The starting design is an 81-residue minibinder that sits against an arginine-rich surface of its target, a RelE/ParE family toxin from a type II toxin-antitoxin system of Pseudomonadota.

Target: MKVVVHPAAADDLNNAADFYTSQASKQLGLALITEFENAALLLAENPELSTLWRAGTRRFILRRFPFNIVYCLFPDHIFVIAVAHQRRRPGYWRRRQ

Starting design: QLKEYNLFGFDYQFPENDPIGMAMVKAAQEIAKESGNEEYPKSEEFKEKFEDLMMDVDELTDDPDEAYELLKERLRELVNQ

Predicted complex (target, then binder):
Amino acid sequence: MKVVVHPAAADDLNNAADFYTSQASKQLGLALITEFENAALLLAENPELSTLWRAGTRRFILRRFPFNIVYCLFPDHIFVIAVAHQRRRPGYWRRRQ
Amino acid sequence: QLKEYNLFGFDYQFPENDPIGMAMVKAAQEIAKESGNEEYPKSEEFKEKFEDLMMDVDELTDDPDEAYELLKERLRELVNQ
Repeated sequence: MKVVVHPAAADDLNNAADFYTSQASKQLGLALITEFENAALLLAENPELSTLWRAGTRRFILRRFPFNIVYCLFPDHIFVIAVAHQRRRPGYWRRRQ
Repeated sequence: QLKEYNLFGFDYQFPENDPIGMAMVKAAQEIAKESGNEEYPKSEEFKEKFEDLMMDVDELTDDPDEAYELLKERLRELVNQ
């Protein structure tokens, strides 16, 4: 199944990676991106791995970072609408659907 | 860019240029003041319900003034449970 990433979700990911790069190391920033990519592949193979959350969205919790992948499931693709820090205001991605 | 706010004992990140988010911070701070300011965090059950309320309000309106009033009303009900 294809994974489509909303431009704003790509920005979420890049901003998070930049944060870890600047506050810790480039290696940690790359680790976040790698974990996102591995999670996206897993979701592409198992689209219903995460249960429904709210308003037709699903939430996949990253293992090593305090971030959730927020996505919508469509018949032919997964639409990633946010890479959200767990403390970020809930629902800030609402208009990305 | 992002500022951290402690609301009911939990830390949240809001950008300063998020009018809806700032309205939510204001509403939460006012309800906390009304019900007595406690440093001890509310329960995890309260946290989950509070986060659900923020998402509900965000789904109901794009107007920061309306978001403030809606969240305030619903939070007042929640803290009195």

The binder's second strand runs along the target's R87–R89 loop, with Q13 making backbone hydrogen bonds. Its third helix covers target P90 and offers acidic side chains to target R54, R89 and R94. All structures and outcomes here come from computer prediction, and real binding may differ. Each mutant is compared with the parent, the best design up to that point.

Q: What does D11Y+D52Y+D56Q do?

A: It is predicted to bind worse. In the parent, D11 on the second strand forms a salt bridge with target R87, while D52 and D56 on the third helix pair with target R54. Removing these charges may be the cause, but the mutant cannot be placed reliably.

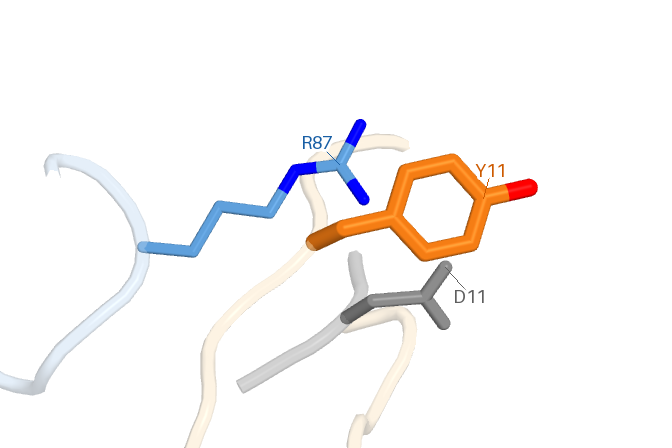
D11Y beside target R87, with the old side chain gray, the new one orange and target residues blue. Throughout, dashed lines are the polar contacts of just the one model drawn; the description keeps to bonds found in a majority of the models.

Q: How does M55D fare?

A: Predicted affinity is lower, and no dependable binding arrangement emerges. M55, on the third helix, nestles against target W53, R54, P90 and G91. A short, charged aspartate probably fills this partly nonpolar site poorly.

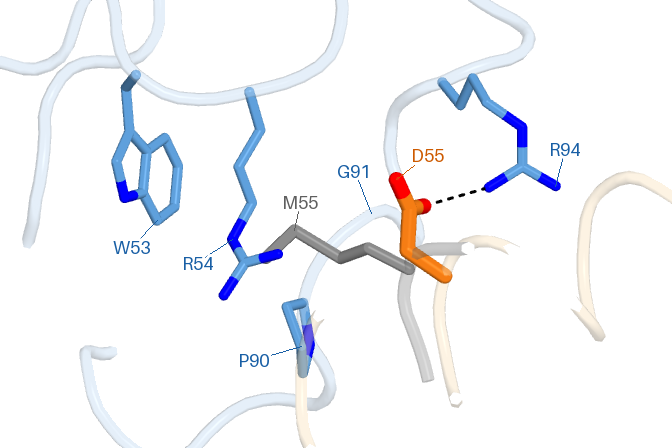
M55D with target W53, R54, P90 and G91.

Q: What about M55T?

A: This too is a predicted loss, with the binder's placement uncertain. Threonine is uncharged but short and branched, suggesting that methionine's reach matters here.

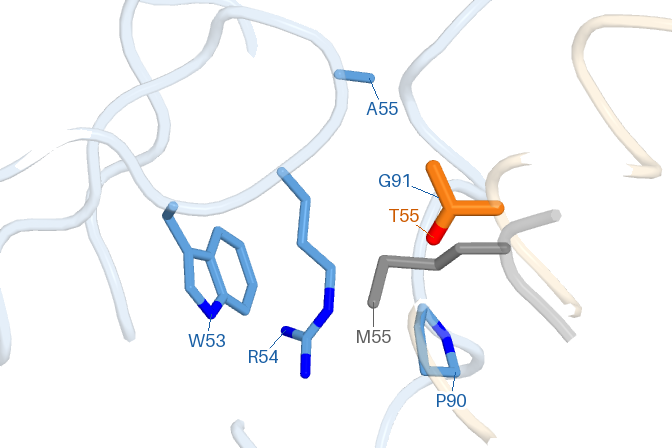
M55T with target W53, R54, P90 and G91.

Q: What follows from M24F?

A: A large predicted gain, making this the new parent. On the first helix, M24 only grazes target R89, whereas F24 rests against it. Binder I20 also gains contact with R89 and F14 with target R88, although Q13 loses its backbone bond to R89. An aromatic face suits arginine's flat, charged end, which may explain the gain.

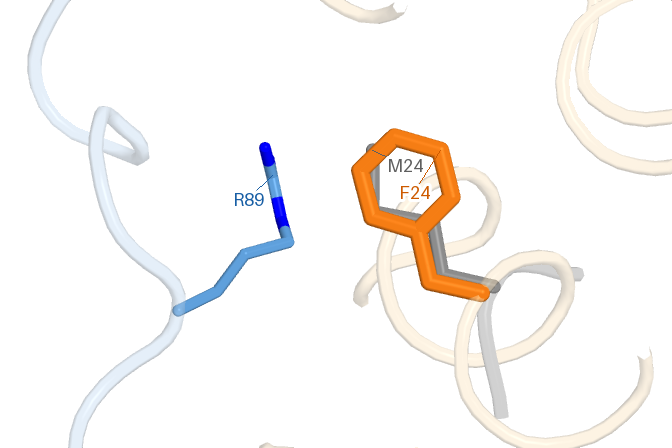
M24F beside target R89.

Q: How does D11W+G21S+E59R compare?

A: It is predicted to bind far worse, and its position is unresolved. In the parent, D11 contacts target R87, G21 on the first helix brushes target R89, and E59 on the third pairs with target R54. Reversing that charge could cause repulsion, but the three effects cannot be separated.

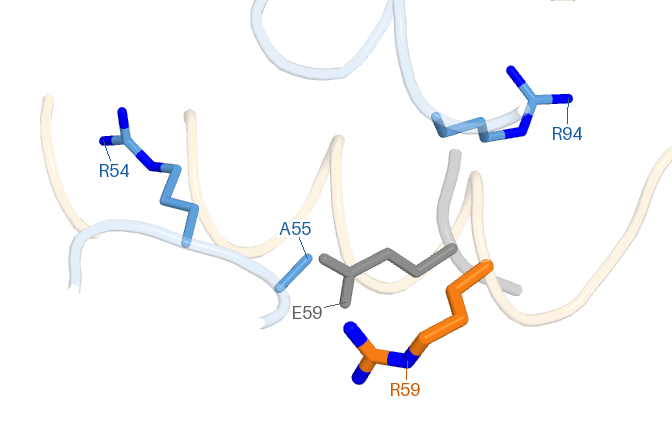
E59R with target R54, A55 and R94.

Q: What is the effect of L2F+Y12I+I20F?

A: The combination is predicted to be damaging. F2, on the first strand, keeps leucine's contact with target R88 and adds target Y92. However, position 12 on the second strand shifts from target R87 to R89, and F20 loses isoleucine's close fit against R89. These losses may outweigh the added contact.

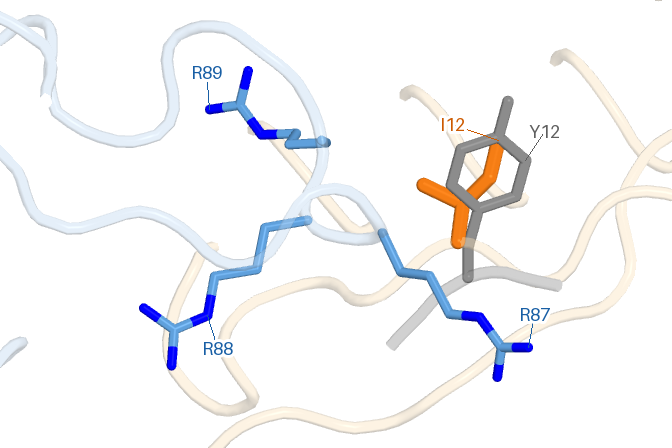
Y12I with target R87, R88 and R89.

Q: What happens with Q13Y+F14H+E59I?

A: Predicted affinity falls. Y13 keeps the backbone bond to target R87 and reaches H85, but H14 holds only target R89, where phenylalanine also met R88. Both I59 and the unchanged D56 lose their salt bridges to target R54. New bridges elsewhere apparently do not compensate.

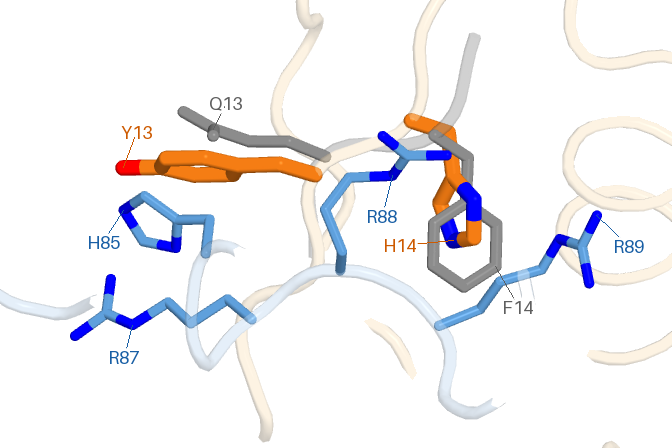
Q13Y+F14H with target H85, R87, R88 and R89.

Q: How does P15D+K47F+E51M perform?

A: It is predicted to be advantageous and becomes the parent. On the third helix, F47 lies against target R87, where lysine had no lasting contact, and M51 replaces glutamate against target P90. D15, like the proline, only skims target R88, while Q13 regains its backbone bond to R89. An aromatic ring on arginine and a nonpolar chain on proline both make sense, though neither is tested alone.

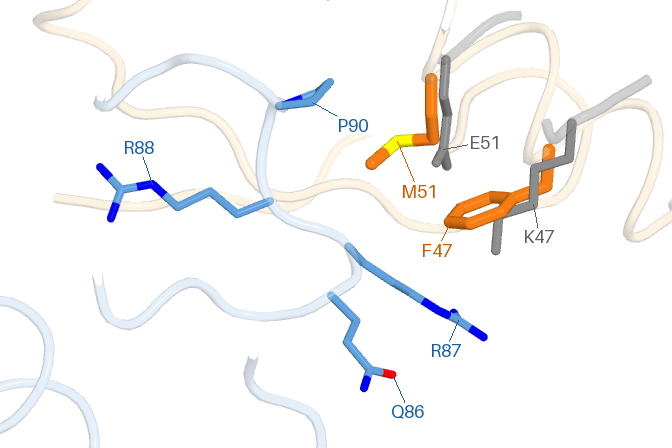
K47F+E51M with target Q86, R87, R88 and P90.

Q: What does L2M+D11N+E59D do?

A: It brings a predicted loss. M2 still meets target R88, and N11 remains at the edge of target R87. D59 even bridges to target R94 as well as R54, so the contacts do not explain the result.

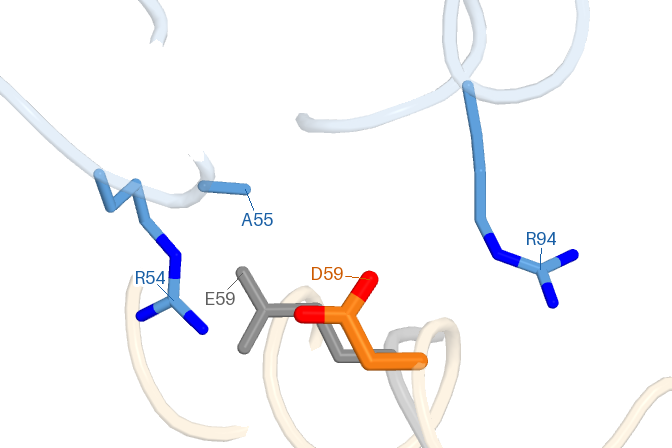
E59D with target R54, A55 and R94.

Q: What about E59D alone?

A: It is predicted to bind worse, although the salt bridge to target R54 survives. Glutamate's extra carbon may allow a more comfortable pairing.

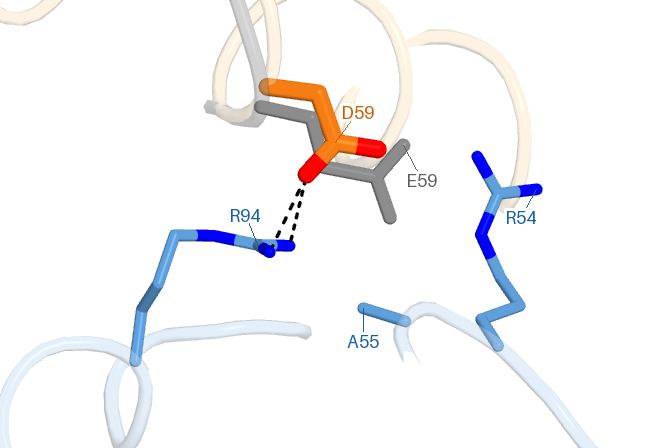
The single mutation E59D with target R54, A55 and R94.

Q: How does D11N+E59D+R74K fare?

A: Predicted affinity is again lower, with contacts essentially unchanged. Neither arginine nor lysine at position 74, on the binder's fourth helix, steadily touches the target. E59D, already costly alone, could account for the loss.

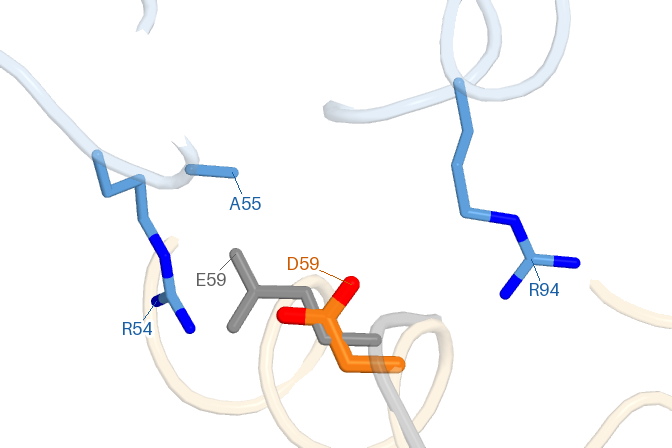
E59D in this mutant, with target R54, A55 and R94.

Q: What about L2M alone?

A: It is predicted to be tolerated, with about the same affinity, and the parent stays. Methionine rests on target R88 as leucine does, so either nonpolar chain seems adequate.

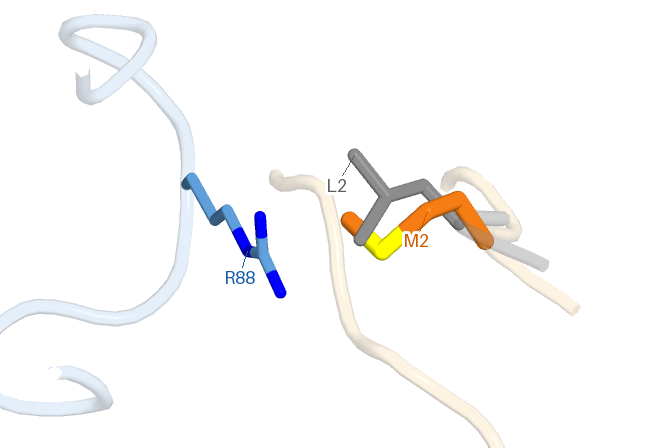
L2M beside target R88.

Q: What follows from I20Y+D52R+M55D?

A: A large predicted loss. Y20 slips from close contact with target R89, while R52 gives up aspartate's bridge to target R54, as does the unchanged D56. D55 stays against target R54 and P90 and adds a bridge to R54, but this is apparently no substitute for what is lost.

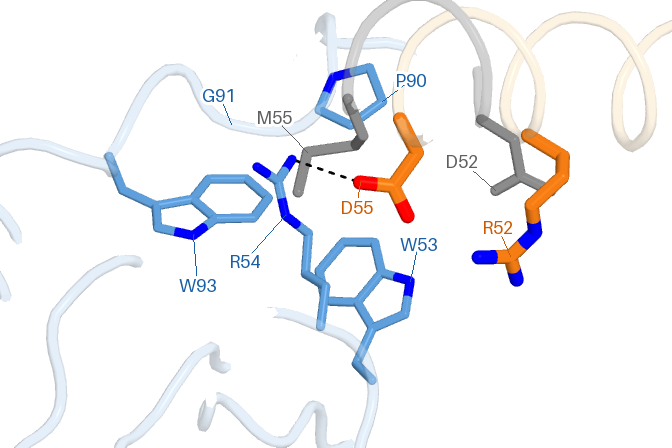
D52R+M55D with target W53, R54, P90, G91 and W93.

Q: How does F14E+D18W+M51Y compare?

A: It is predicted to be very damaging and yields no trustworthy complex. The parent holds target R89 with F14's ring and a salt bridge from loop residue D18. Both are replaced, and a bulkier side chain takes M51's place by target P90. Any of these could be responsible.

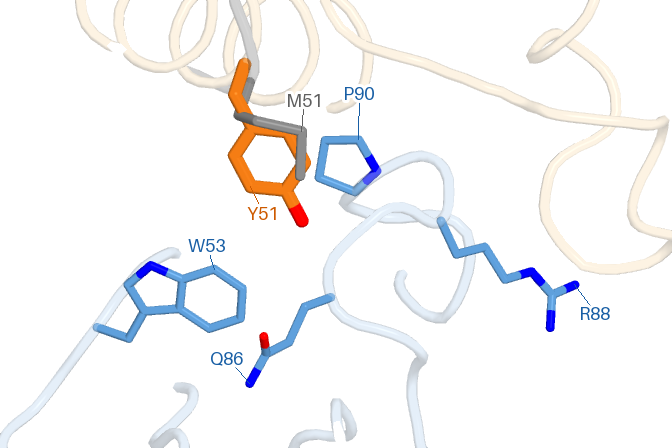
M51Y laid onto the parent's pose, with target W53, Q86, R88 and P90.

Q: What happens with D11L+F47K+M55I?

A: Predicted affinity is much lower. L11 moves into contact with target R87, but K47 loses phenylalanine's hold on it and brings a like charge. I55 keeps contact with target R54 and P90, though its branched shape may fit less well. The result is consistent with F47 and M55 mattering, without isolating either.

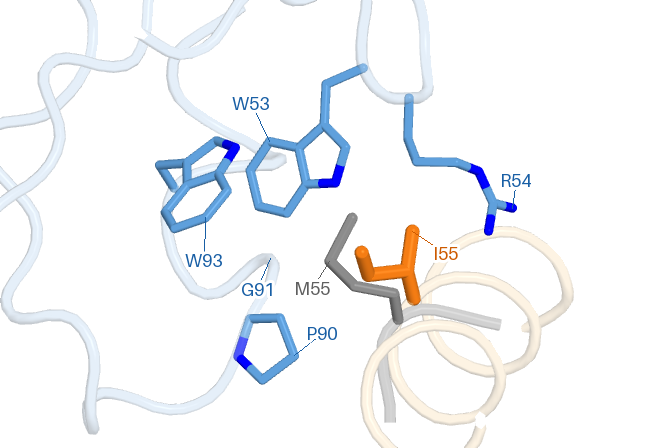
M55I with target W53, R54, P90, G91 and W93.

Q: How does L2M+E30D+P41L perform?

A: It is predicted to bind better and becomes the parent. M2 stays on target R88, while positions 30 and 41, on the first and second helices, have no lasting target contact before or after. Elsewhere, Y12 gains contact with target R87, F47 reaches target Q86 and E48 bridges to target R59, while I20 leaves R89. Since L2M alone is neutral, the other mutations may act indirectly by adjusting how the binder sits.

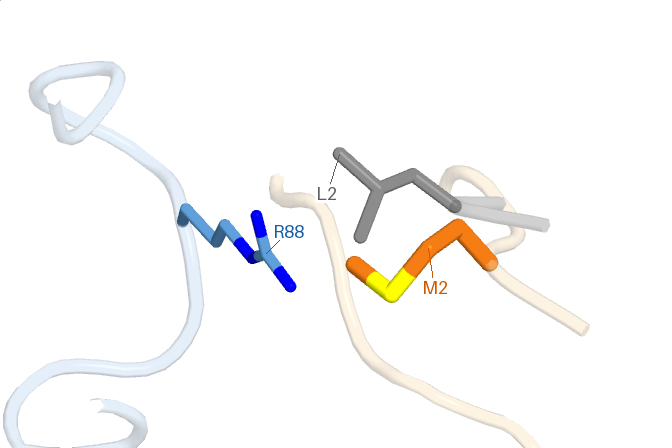
L2M in this mutant, beside target R88.

Q: What is the effect of Y12D?

A: It is predicted to bind far worse, with no reliable placement. Y12 lies against target R87, and an opposite charge evidently cannot replace it. The large ring probably supports this contact, the binder's own fold, or both.

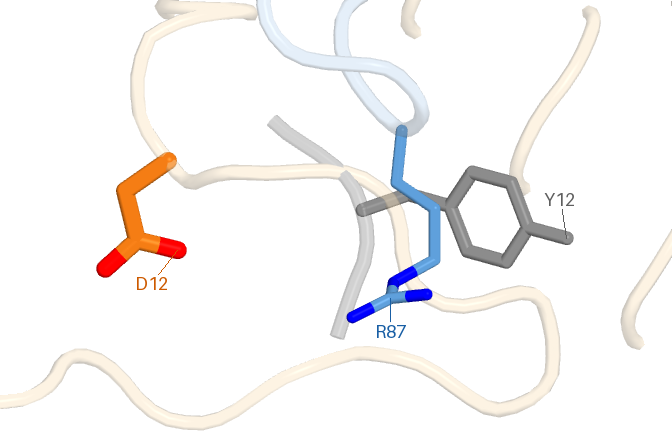
Y12D laid onto the parent's pose, beside target R87.

Q: What does F10I+D11S+D56S do?

A: It is predicted to be damaging. On the second strand, I10 loses phenylalanine's close contact with target R87, and S11 stays peripheral. S56 cannot keep the salt bridge to target R54. Y12 also leaves R87 and F47 leaves Q86, which probably outweighs gains at target R89 and R95.

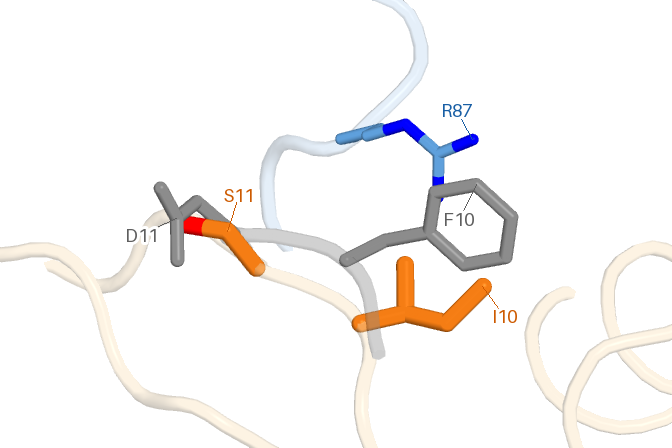
F10I+D11S beside target R87.

The best design carries L2M+P15D+M24F+E30D+P41L+K47F+E51M. It is predicted to bind far better than the starting design, with a confidently modelled interface.

Final design: QMKEYNLFGFDYQFDENDPIGMAFVKAAQDIAKESGNEEYLKSEEFFEKFMDLMMDVDELTDDPDEAYELLKERLRELVNQ

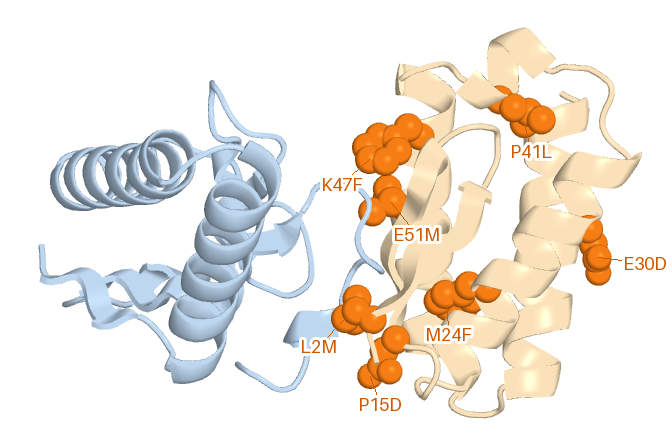
The final complex, with the target pale blue, the binder pale orange and the mutated side chains as orange spheres.

The predictions favor a binder that meets this target's arginines with both rings and acids. Aromatic F10, Y12 and F47 surround target R87, while F14 and F24 lie against R89, and Q13 pairs its backbone with the same loop. Target R88 accepts leucine or methionine at binder position 2. Target P90 is covered by the binder's nonpolar M51, M54 and M55, the last also reaching W53 and G91. Among the binder's acids, D52, D56 and E59 pair with target R54, D18 with R89, D58 with R89 and R94, and E48 with R59.

Single mutations give the clearest support for phenylalanine at 24, tyrosine at 12, methionine at 55 and glutamate at 59. The predictions argue against short polar side chains at 12 or 55 and against shortening E59. Less directly, they also disfavor removing the acids around target R54 or placing positive charges beside the target's arginines.